Editing a nanobody against a Paenibacillus pinisoli ferredoxin domain

The binder covers a patch lying mostly near the C-terminal end of its target, a (2Fe-2S) ferredoxin domain-containing protein from Paenibacillus pinisoli. Short helices, strands and loops there present acidic and polar side chains among prolines and leucines. Every structure and every verdict on binding here is computed, not measured.

Target: MMDSLEKHVFICDGICCVKKGDAHEVIAAFREELKATGMAAKIKVSEVRCMSRCADAGSMVVYPEGVWYQGVSTDDVREIVQQHFIEDRPVQERVAYSLSEEGKFVRSPLFPSDETIV

Starting nanobody: QVQLVESGGGLVQAGGSLRLSCAASGIIDSIDQMGWYRQAPGKERELVAGIIISSGTPYYADSVKGRFTISRDNAKNTVYLQMNSLKPEDTAVYYCAAMEYRRRLKDYWGQGTQVTVSS

Co-folded model of the target and the binder:
């Protein structure tokens, strides 16, 4: 039910995310972890083909806060669910962009290079 | 609300060392990263170093790697910047920053401390 959702997560399953990461395995791991932690009614997971961030392959976007993850693998799933989805503390080691209070996307200082979206 | 109190700036000769401190107070349990930025006259503010609070993972600008070390004191909510092998190019106002990445990126800044490296 949409009225119980706290977050909507968009996970790339496009060619770059499959080739550079295990996108299908990552998606399956998120769904299983959400079920195991009782978060499945609160967190919607949608698979999307391409979000035009191939330089940040392993891409995942969390709505409504506007956090864009990069390089997400199955090893990250439990940490993201526990730390971000349950405790509301994004996993900074994987964050590529955050949305500021001024409505701007701000590149993580851990990944200072950005490539132009083609 | 978060307040940042900086200390440790000053004048030092090239090749010398200096240690900056930044103490965080207020509602600090939501802070995800702390770090240091600097701004020289006529230049844009730039990252120097930062640390992820939950993991203790540090990160550095390329220009300071190997010379500067960021650390934190878990008991005092304080981060330190140990600056070694200082160069005149390191002369700037150094700002402590704290960042909260929860619902929206919110940043907090100290007032800045002058670091001057003479040749």
């Amino acid at each position: 039910m949409m009225d119980s959702l706290e977050k909507h997560v968009f996970i790339c399953d496009g060619i770059c995310c499959v080739k550079k990461g295990d996108a299908h395995e990552v998606i399956a791991a998120f769904r299983e972890e959400l079920k195991a932690t009782g978060m499945a009614a609160k967190i919607k997971v949608s698979e999307v083909r391409c979000m035009s961030r191939c330089a940040d392959a392993g891409s995942m976007v969390v709505y409504p806060e506007g956090v864009w993850y990069q390089g997400v693998s199955t090893d990250d799933v439990r940490e993201i669910v526990q730390q971000h989805f349950i405790e509301d503390r994004p996993v900074q080691e994987r964050v590529a962009y955050s949305l500021s209070e001024e409505g701007k996307f701000v590149r993580s200082p851990l990944f200072p290079s950005d490539e132009t979206i083609v | 609300q978060v307040q940042l109190v900086e200390s440790g700036g000053g004048l030092v000769q090239a090749g010398g060392s200096l240690r900056l401190s930044c103490a965080a107070s207020g509602i600090i349990d939501s802070i995800d990263q702390m770090g240091w930025y600097r701004q020289a006259p006529g230049k844009e503010r730039e990252l120097v170093a930062g640390i992820i609070i939950s993991s203790g993972t540090p990160y550095y600008a390329d220009s300071v790697k190997g010379r500067f070390t960021i650390s934190r004191d878990n008991a005092k909510n304080t981060v330190y910047l140990q600056m070694n092998s200082l160069k005149p190019e390191d002369t700037a106002v150094y700002y402590c920053a704290a960042m909260e990445y929860r619902r929206r990126l919110k940043d907090y800044w100290g007032q800045g401390t002058q670091v001057t490296v003479s040749s």

Numbering runs sequentially along each chain, without an antibody scheme. Edited residues always belong to the binder, and the starting nanobody is the first running best.

The first candidate combines I52N and Y59W in CDR2. I52 rests against target Q92, E93 and L110, and Y59 against target P109 and L110. The predicted effect is that binding gets much weaker. No reliable bound arrangement emerges. Asparagine offers less nonpolar surface and tryptophan needs more room, so either could be responsible.

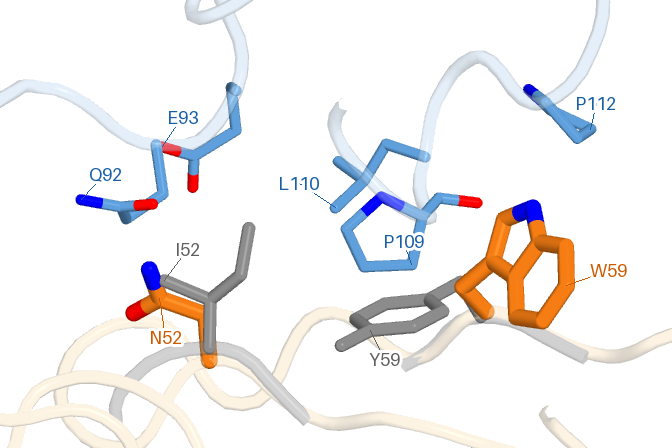
I52N and Y59W, overlaid on the earlier pose near target Q92, E93, P109 and L110, with old side chains gray, new ones orange and target residues blue. Dashes in these pictures mark polar contacts in a single prediction; the discussion ignores those that don't recur across predictions.

R104G removes a CDR3 side chain that hydrogen-bonds to the backbone of target P64 and lies along target L99, S100 and E101. The edit leaves the predicted hold on the target about as it was, and is not kept. Glycine only grazes target E65, S98 and L99, suggesting that arginine's contacts bring little net gain.

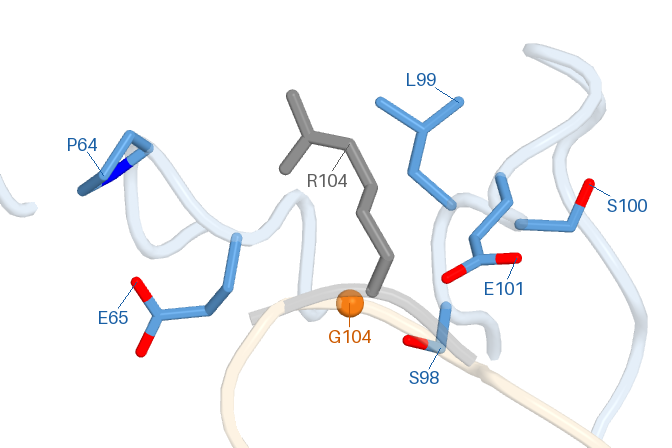
R104G beside target P64, E65 and S98 to E101.

Y59F takes the hydroxyl off the ring touching target P109 and L110, while R104F replaces the arginine reaching target P64. Relative to the running best, the pair makes a poorer predicted binder. Its placement is uncertain, so contacts cannot tell us which edit costs more.

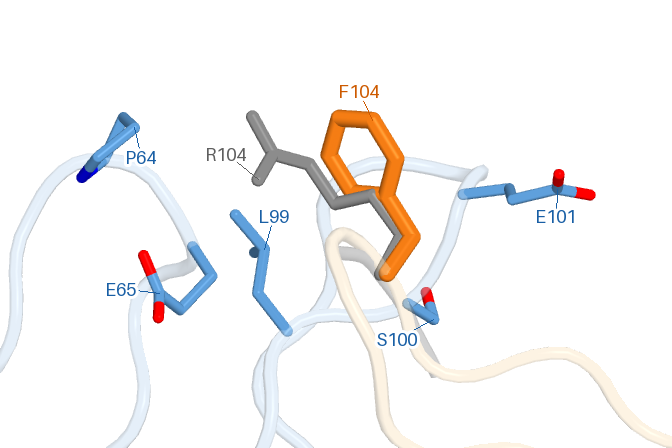
R104F near target P64, E65 and L99 to E101.

R104L changes the same arginine, alongside K106T, which replaces a lysine forming a salt bridge with target E101. Binding is expected to get much weaker, and the model cannot place the binder with confidence. Since glycine is tolerated at 104, losing arginine seems an insufficient explanation. Leucine's shape or the missing lysine may matter.

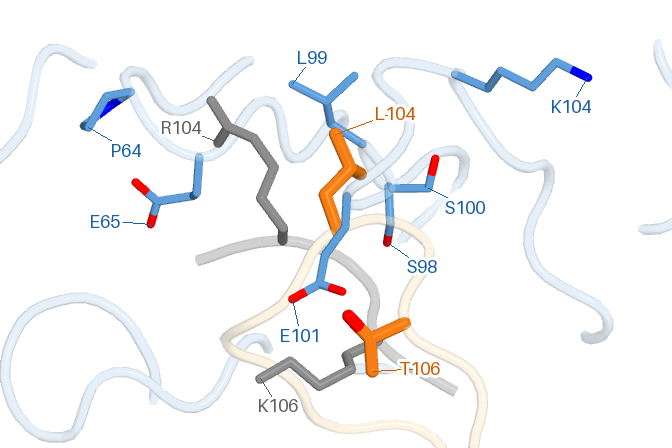
R104L and K106T, overlaid on the earlier pose near target P64 and S98 to E101.

D32E lengthens a CDR1 side chain touching target Q92, and R103D reverses a positive charge near target K7. The modelled hold becomes far looser, with no dependable pose. Although the reversal looks helpful locally, both edits put acids near a largely acidic patch, and their effects cannot be separated.

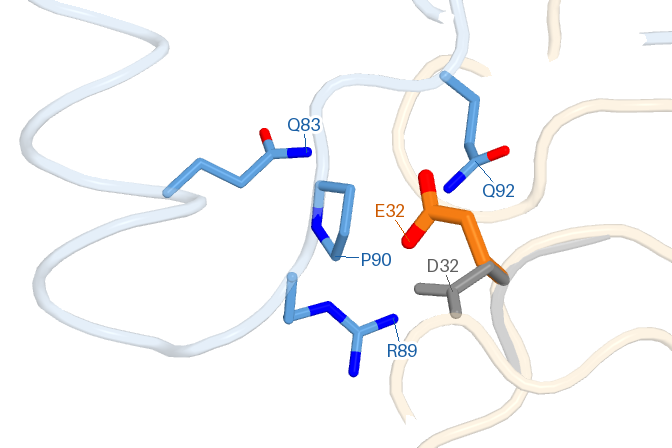
D32E, overlaid on the earlier pose near target Q83, R89, P90 and Q92.

S54R replaces a CDR2 serine that just brushes target Q83. Relative to the running best, it makes a better predicted binder. Arginine lies against Q83, hydrogen-bonds to it and forms a salt bridge with target E87. Its reach and charge apparently outweigh the nearby positive charge of target R89. This candidate becomes the running best.

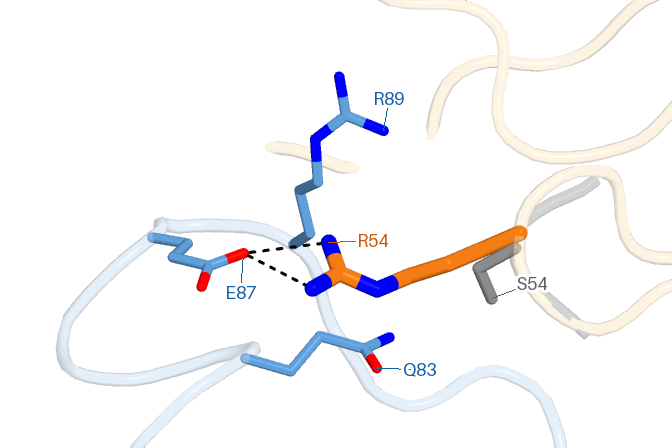
S54R with target Q83, E87 and R89.

The next candidate pairs R54H, at the arginine bridging to target E87, with R104F, at the one now bonded to the backbone of target P64 and E65. The predicted effect is weaker binding. Histidine touches only target R89, while phenylalanine stays along target L99 to E101 without those backbone bonds. Binder D29 also loses its backbone hydrogen bond to R89. The lost polar contacts are a plausible shared cause.

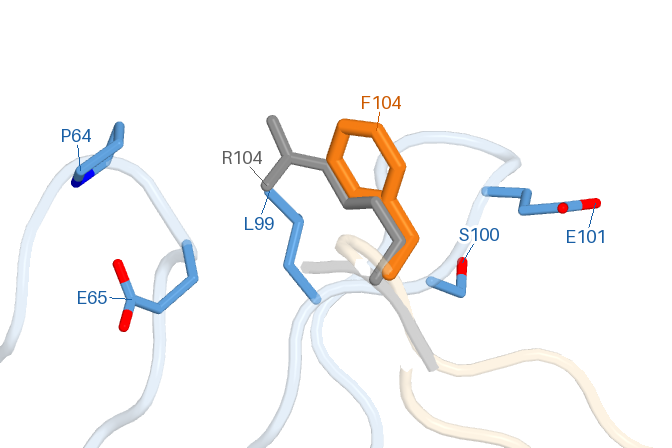
R104F against target L99 to E101, with P64 and E65 nearby.

T57N alters a hydrogen-bond partner of target E93, and D107Y replaces an aspartate with no steady target contact. Together they tighten the predicted hold. Asparagine keeps the bond, and tyrosine grazes target P109. Binder Y101, R102 and R104 pick up contact with target V95, D88 and E65, respectively. Shedding a negative charge or settling CDR3 may help, but neither edit is tested alone. Both join the running best.

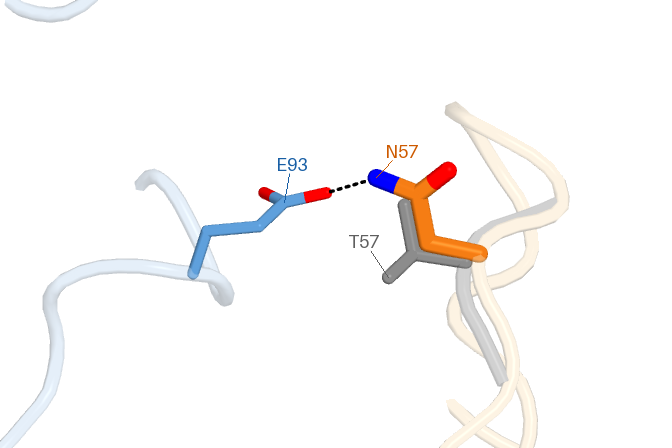
T57N beside target E93.

I28T changes a residue with no steady target contact, while R54S withdraws the arginine from target Q83 and E87. The result is a poorer predicted binder than the running best. Threonine also stays clear of the target, and serine merely skims target R89. Given the earlier gain from S54R alone, its reversal probably explains the loss.

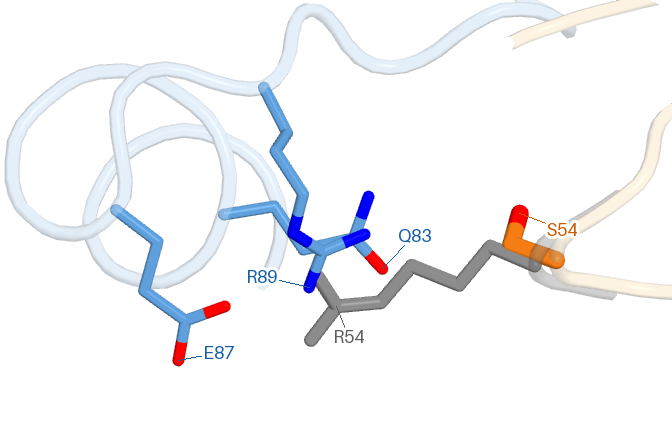
R54S near target Q83, E87 and R89.

D29S edits a CDR1 residue that makes a backbone hydrogen bond to target R89. Binding is expected to get neither stronger nor weaker. The bond survives, presumably because it does not depend on this side chain. The running best keeps D29.

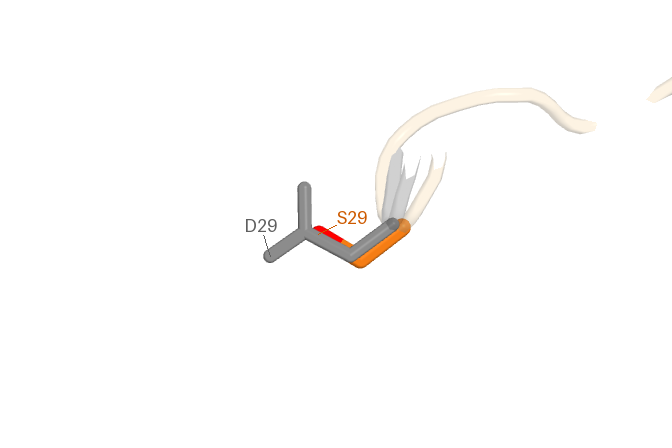
D29S, with no target residue close enough to draw.

I52T shortens the isoleucine currently lying against target Q92 and E93. It leaves the modelled hold far looser. Threonine touches only target L110, and contacts fall away elsewhere: binder Q33 with target Q92, binder Y101 with target V95, and binder L105 with target S100. Isoleucine's nonpolar bulk seems to help seat the whole interface.

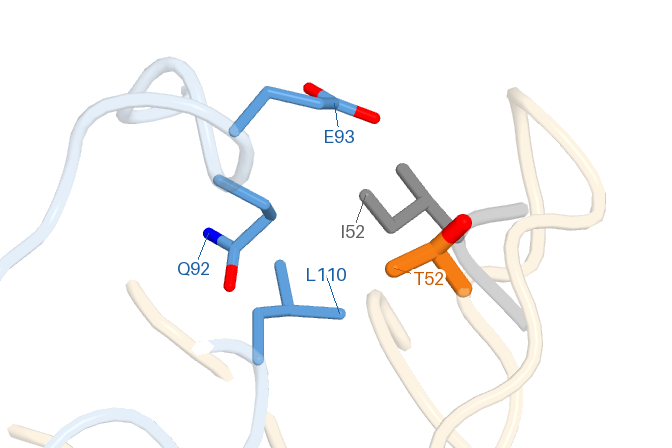
I52T among target Q92, E93 and L110.

R102V and R103P replace neighbouring CDR3 arginines, the first touching target D88 and the second just reaching target E65. Relative to the running best, they make a better predicted binder. Valine meets both D88 and target P90, while proline still grazes E65. The gain comes even though binder Y101 leaves target V95 and binder R104 loses its bond to the E65 backbone. A snugger nonpolar fit or a stiffer loop could explain it. Both edits enter the running best.

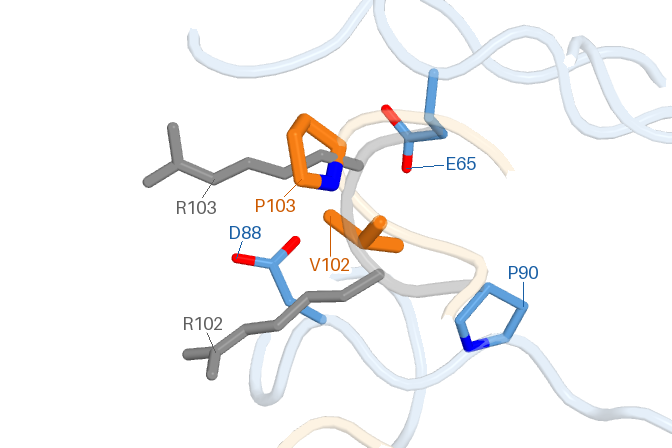
R102V and R103P with target E65, D88 and P90.

R104I replaces the arginine bonded to target P64 and touching target E65, and Y107S removes the ring grazing target P109. The computed effect is that binding gets weaker. Isoleucine retains only the contacts with target L99 to E101, and serine has no steady partner. Because glycine is tolerated at 104, the branched side chain or the lost tyrosine is a likelier cause than the missing bond.

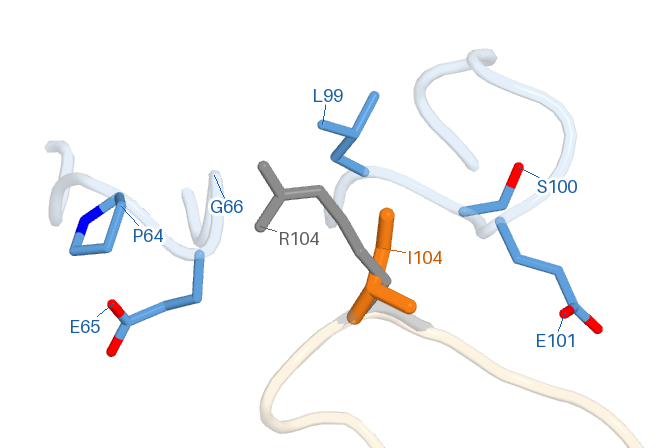
R104I near target P64, E65 and L99 to E101.

I52K puts a charge where isoleucine meets target Q92, E93 and L110, and R54S removes the salt bridge to target E87. The predicted hold is far looser, and no trustworthy pose results. Serine at 54 already looks costly, and lysine may add a poor fit despite the nearby acid E93.

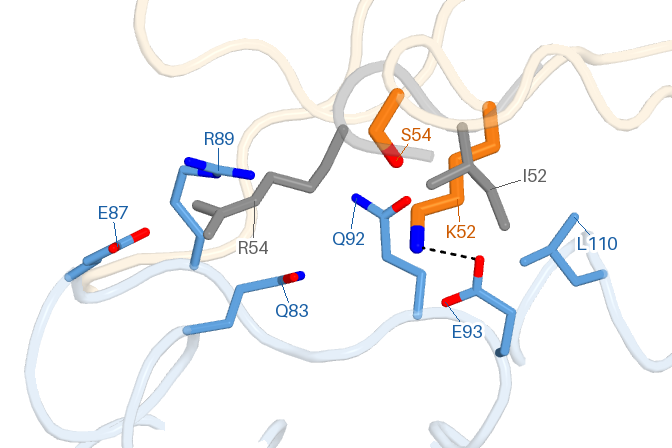
I52K and R54S near target Q83, E87, Q92, E93 and L110.

D32Y swaps the small aspartate against target Q92 for an aromatic ring. This makes a much poorer predicted binder than the running best, with no settled placement. Both replacements tried here are larger than aspartate, which suggests limited room.

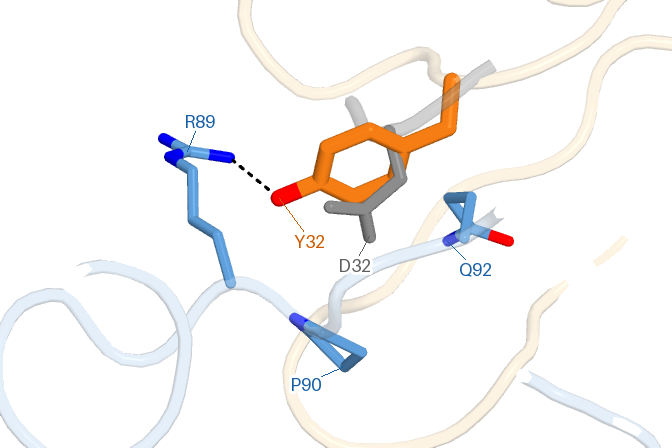
D32Y near target R89, P90 and Q92.

I52D places an acid at the contact with target Q92, E93 and L110. Binding is expected to get much weaker, and the bound arrangement is unresolved. Like threonine, aspartate gives up nonpolar surface, and it would probably also repel E93.

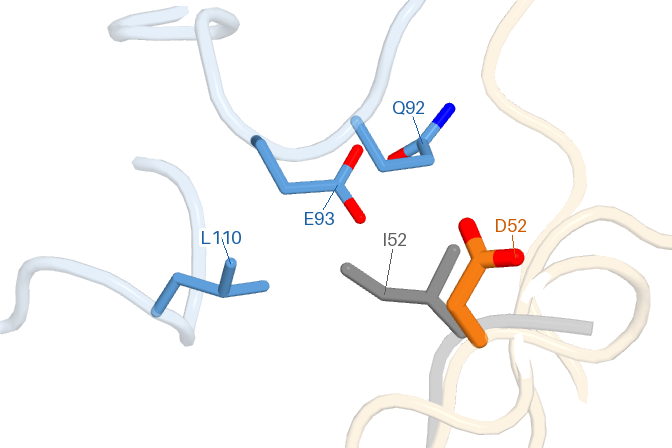
I52D, overlaid on the earlier pose near target Q92, E93 and L110.

I52W enlarges that same isoleucine, while K106H replaces the lysine resting on target E101. The modelled hold becomes far looser, again without a credible pose. Tryptophan may be too bulky and histidine may suit E101 poorly, but the pair does not separate these possibilities.

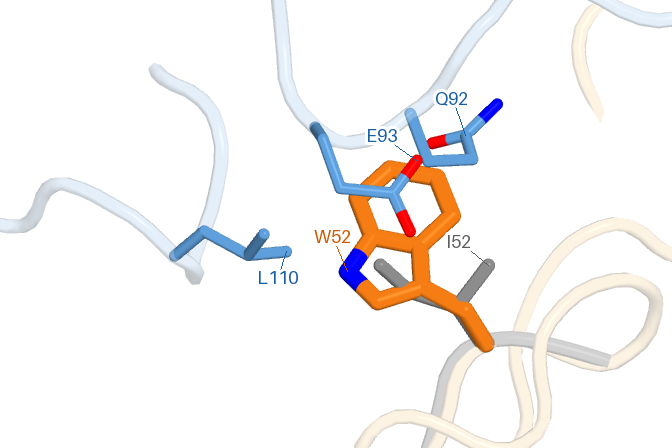
I52W, overlaid on the earlier pose near target Q92, E93 and L110.

R54Y and Y59R trade side chains between the position facing target Q83 and E87 and the one covering target P109 and L110. The exchange makes a much poorer predicted binder. Tyrosine touches Q83 and target R89 but cannot form the salt bridge. Arginine touches L110 and bonds to its backbone, but leaves P109. The new contacts apparently fail to repay those losses.

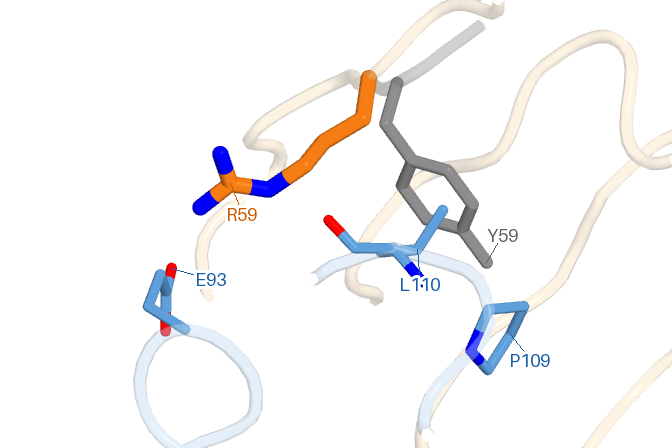
Y59R with target E93, P109 and L110.

K106P replaces the lysine against target E101 with proline. The predicted effect is much weaker binding, with the binder's position left in doubt. Beyond losing the charge, proline may distort the backbone next to binder L105, which pairs with the backbone of target L99 and E101.

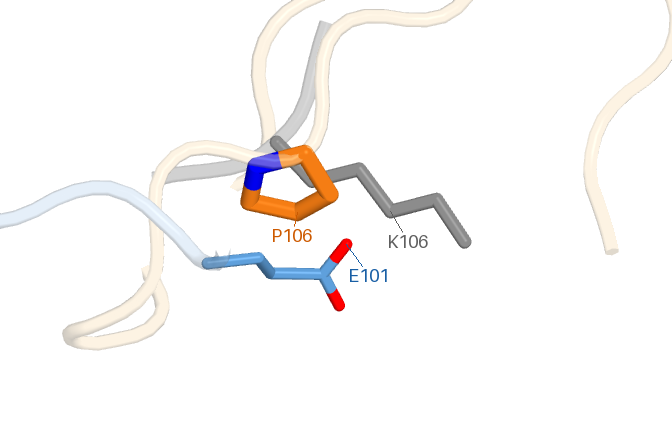
K106P, overlaid on the earlier pose near target E101.

The best design overall carries S54R, T57N, R102V, R103P and D107Y. It is predicted to bind far better than the start, and its interface is modelled with confidence.

Final nanobody: QVQLVESGGGLVQAGGSLRLSCAASGIIDSIDQMGWYRQAPGKERELVAGIIIRSGNPYYADSVKGRFTISRDNAKNTVYLQMNSLKPEDTAVYYCAAMEYVPRLKYYWGQGTQVTVSS

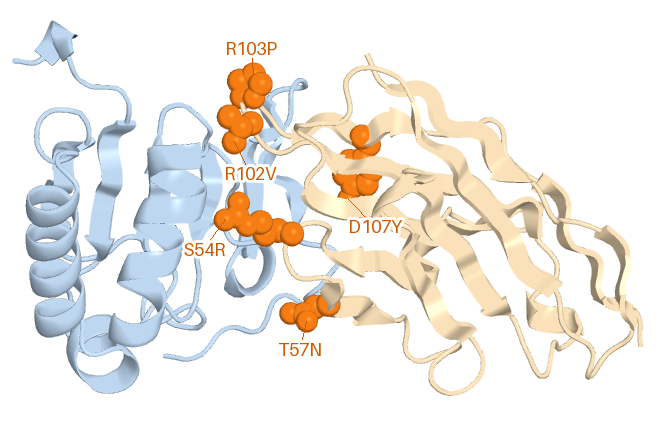
The final complex, with the target pale blue, the binder pale orange and side chains that differ from the start as orange spheres.

Against this target, the predictions favor a medium-sized nonpolar side chain, isoleucine, at binder position 52, against target Q92, E93 and L110. They favor arginine at 54 to reach target Q83 and E87, and a compact aspartate at 32 beside target Q92. On evidence from paired edits, they also favor keeping tyrosine at 59 over target P109 and L110, and adopting N57 with Y107 and V102 with P103.

Binder Q33, S55, Y101 and L105 supply hydrogen bonds and close contacts along target P90 to E101, though none is tested by an edit. Every candidate that replaces binder K106 fares much worse in the predictions, whereas serine at 29 and glycine at 104 change little. The changes to avoid are polar or charged residues at 52, extra bulk at 32, loss of arginine at 54 and proline at 106. Large nonpolar residues at 104 also deserve caution, although they are only tried alongside other edits.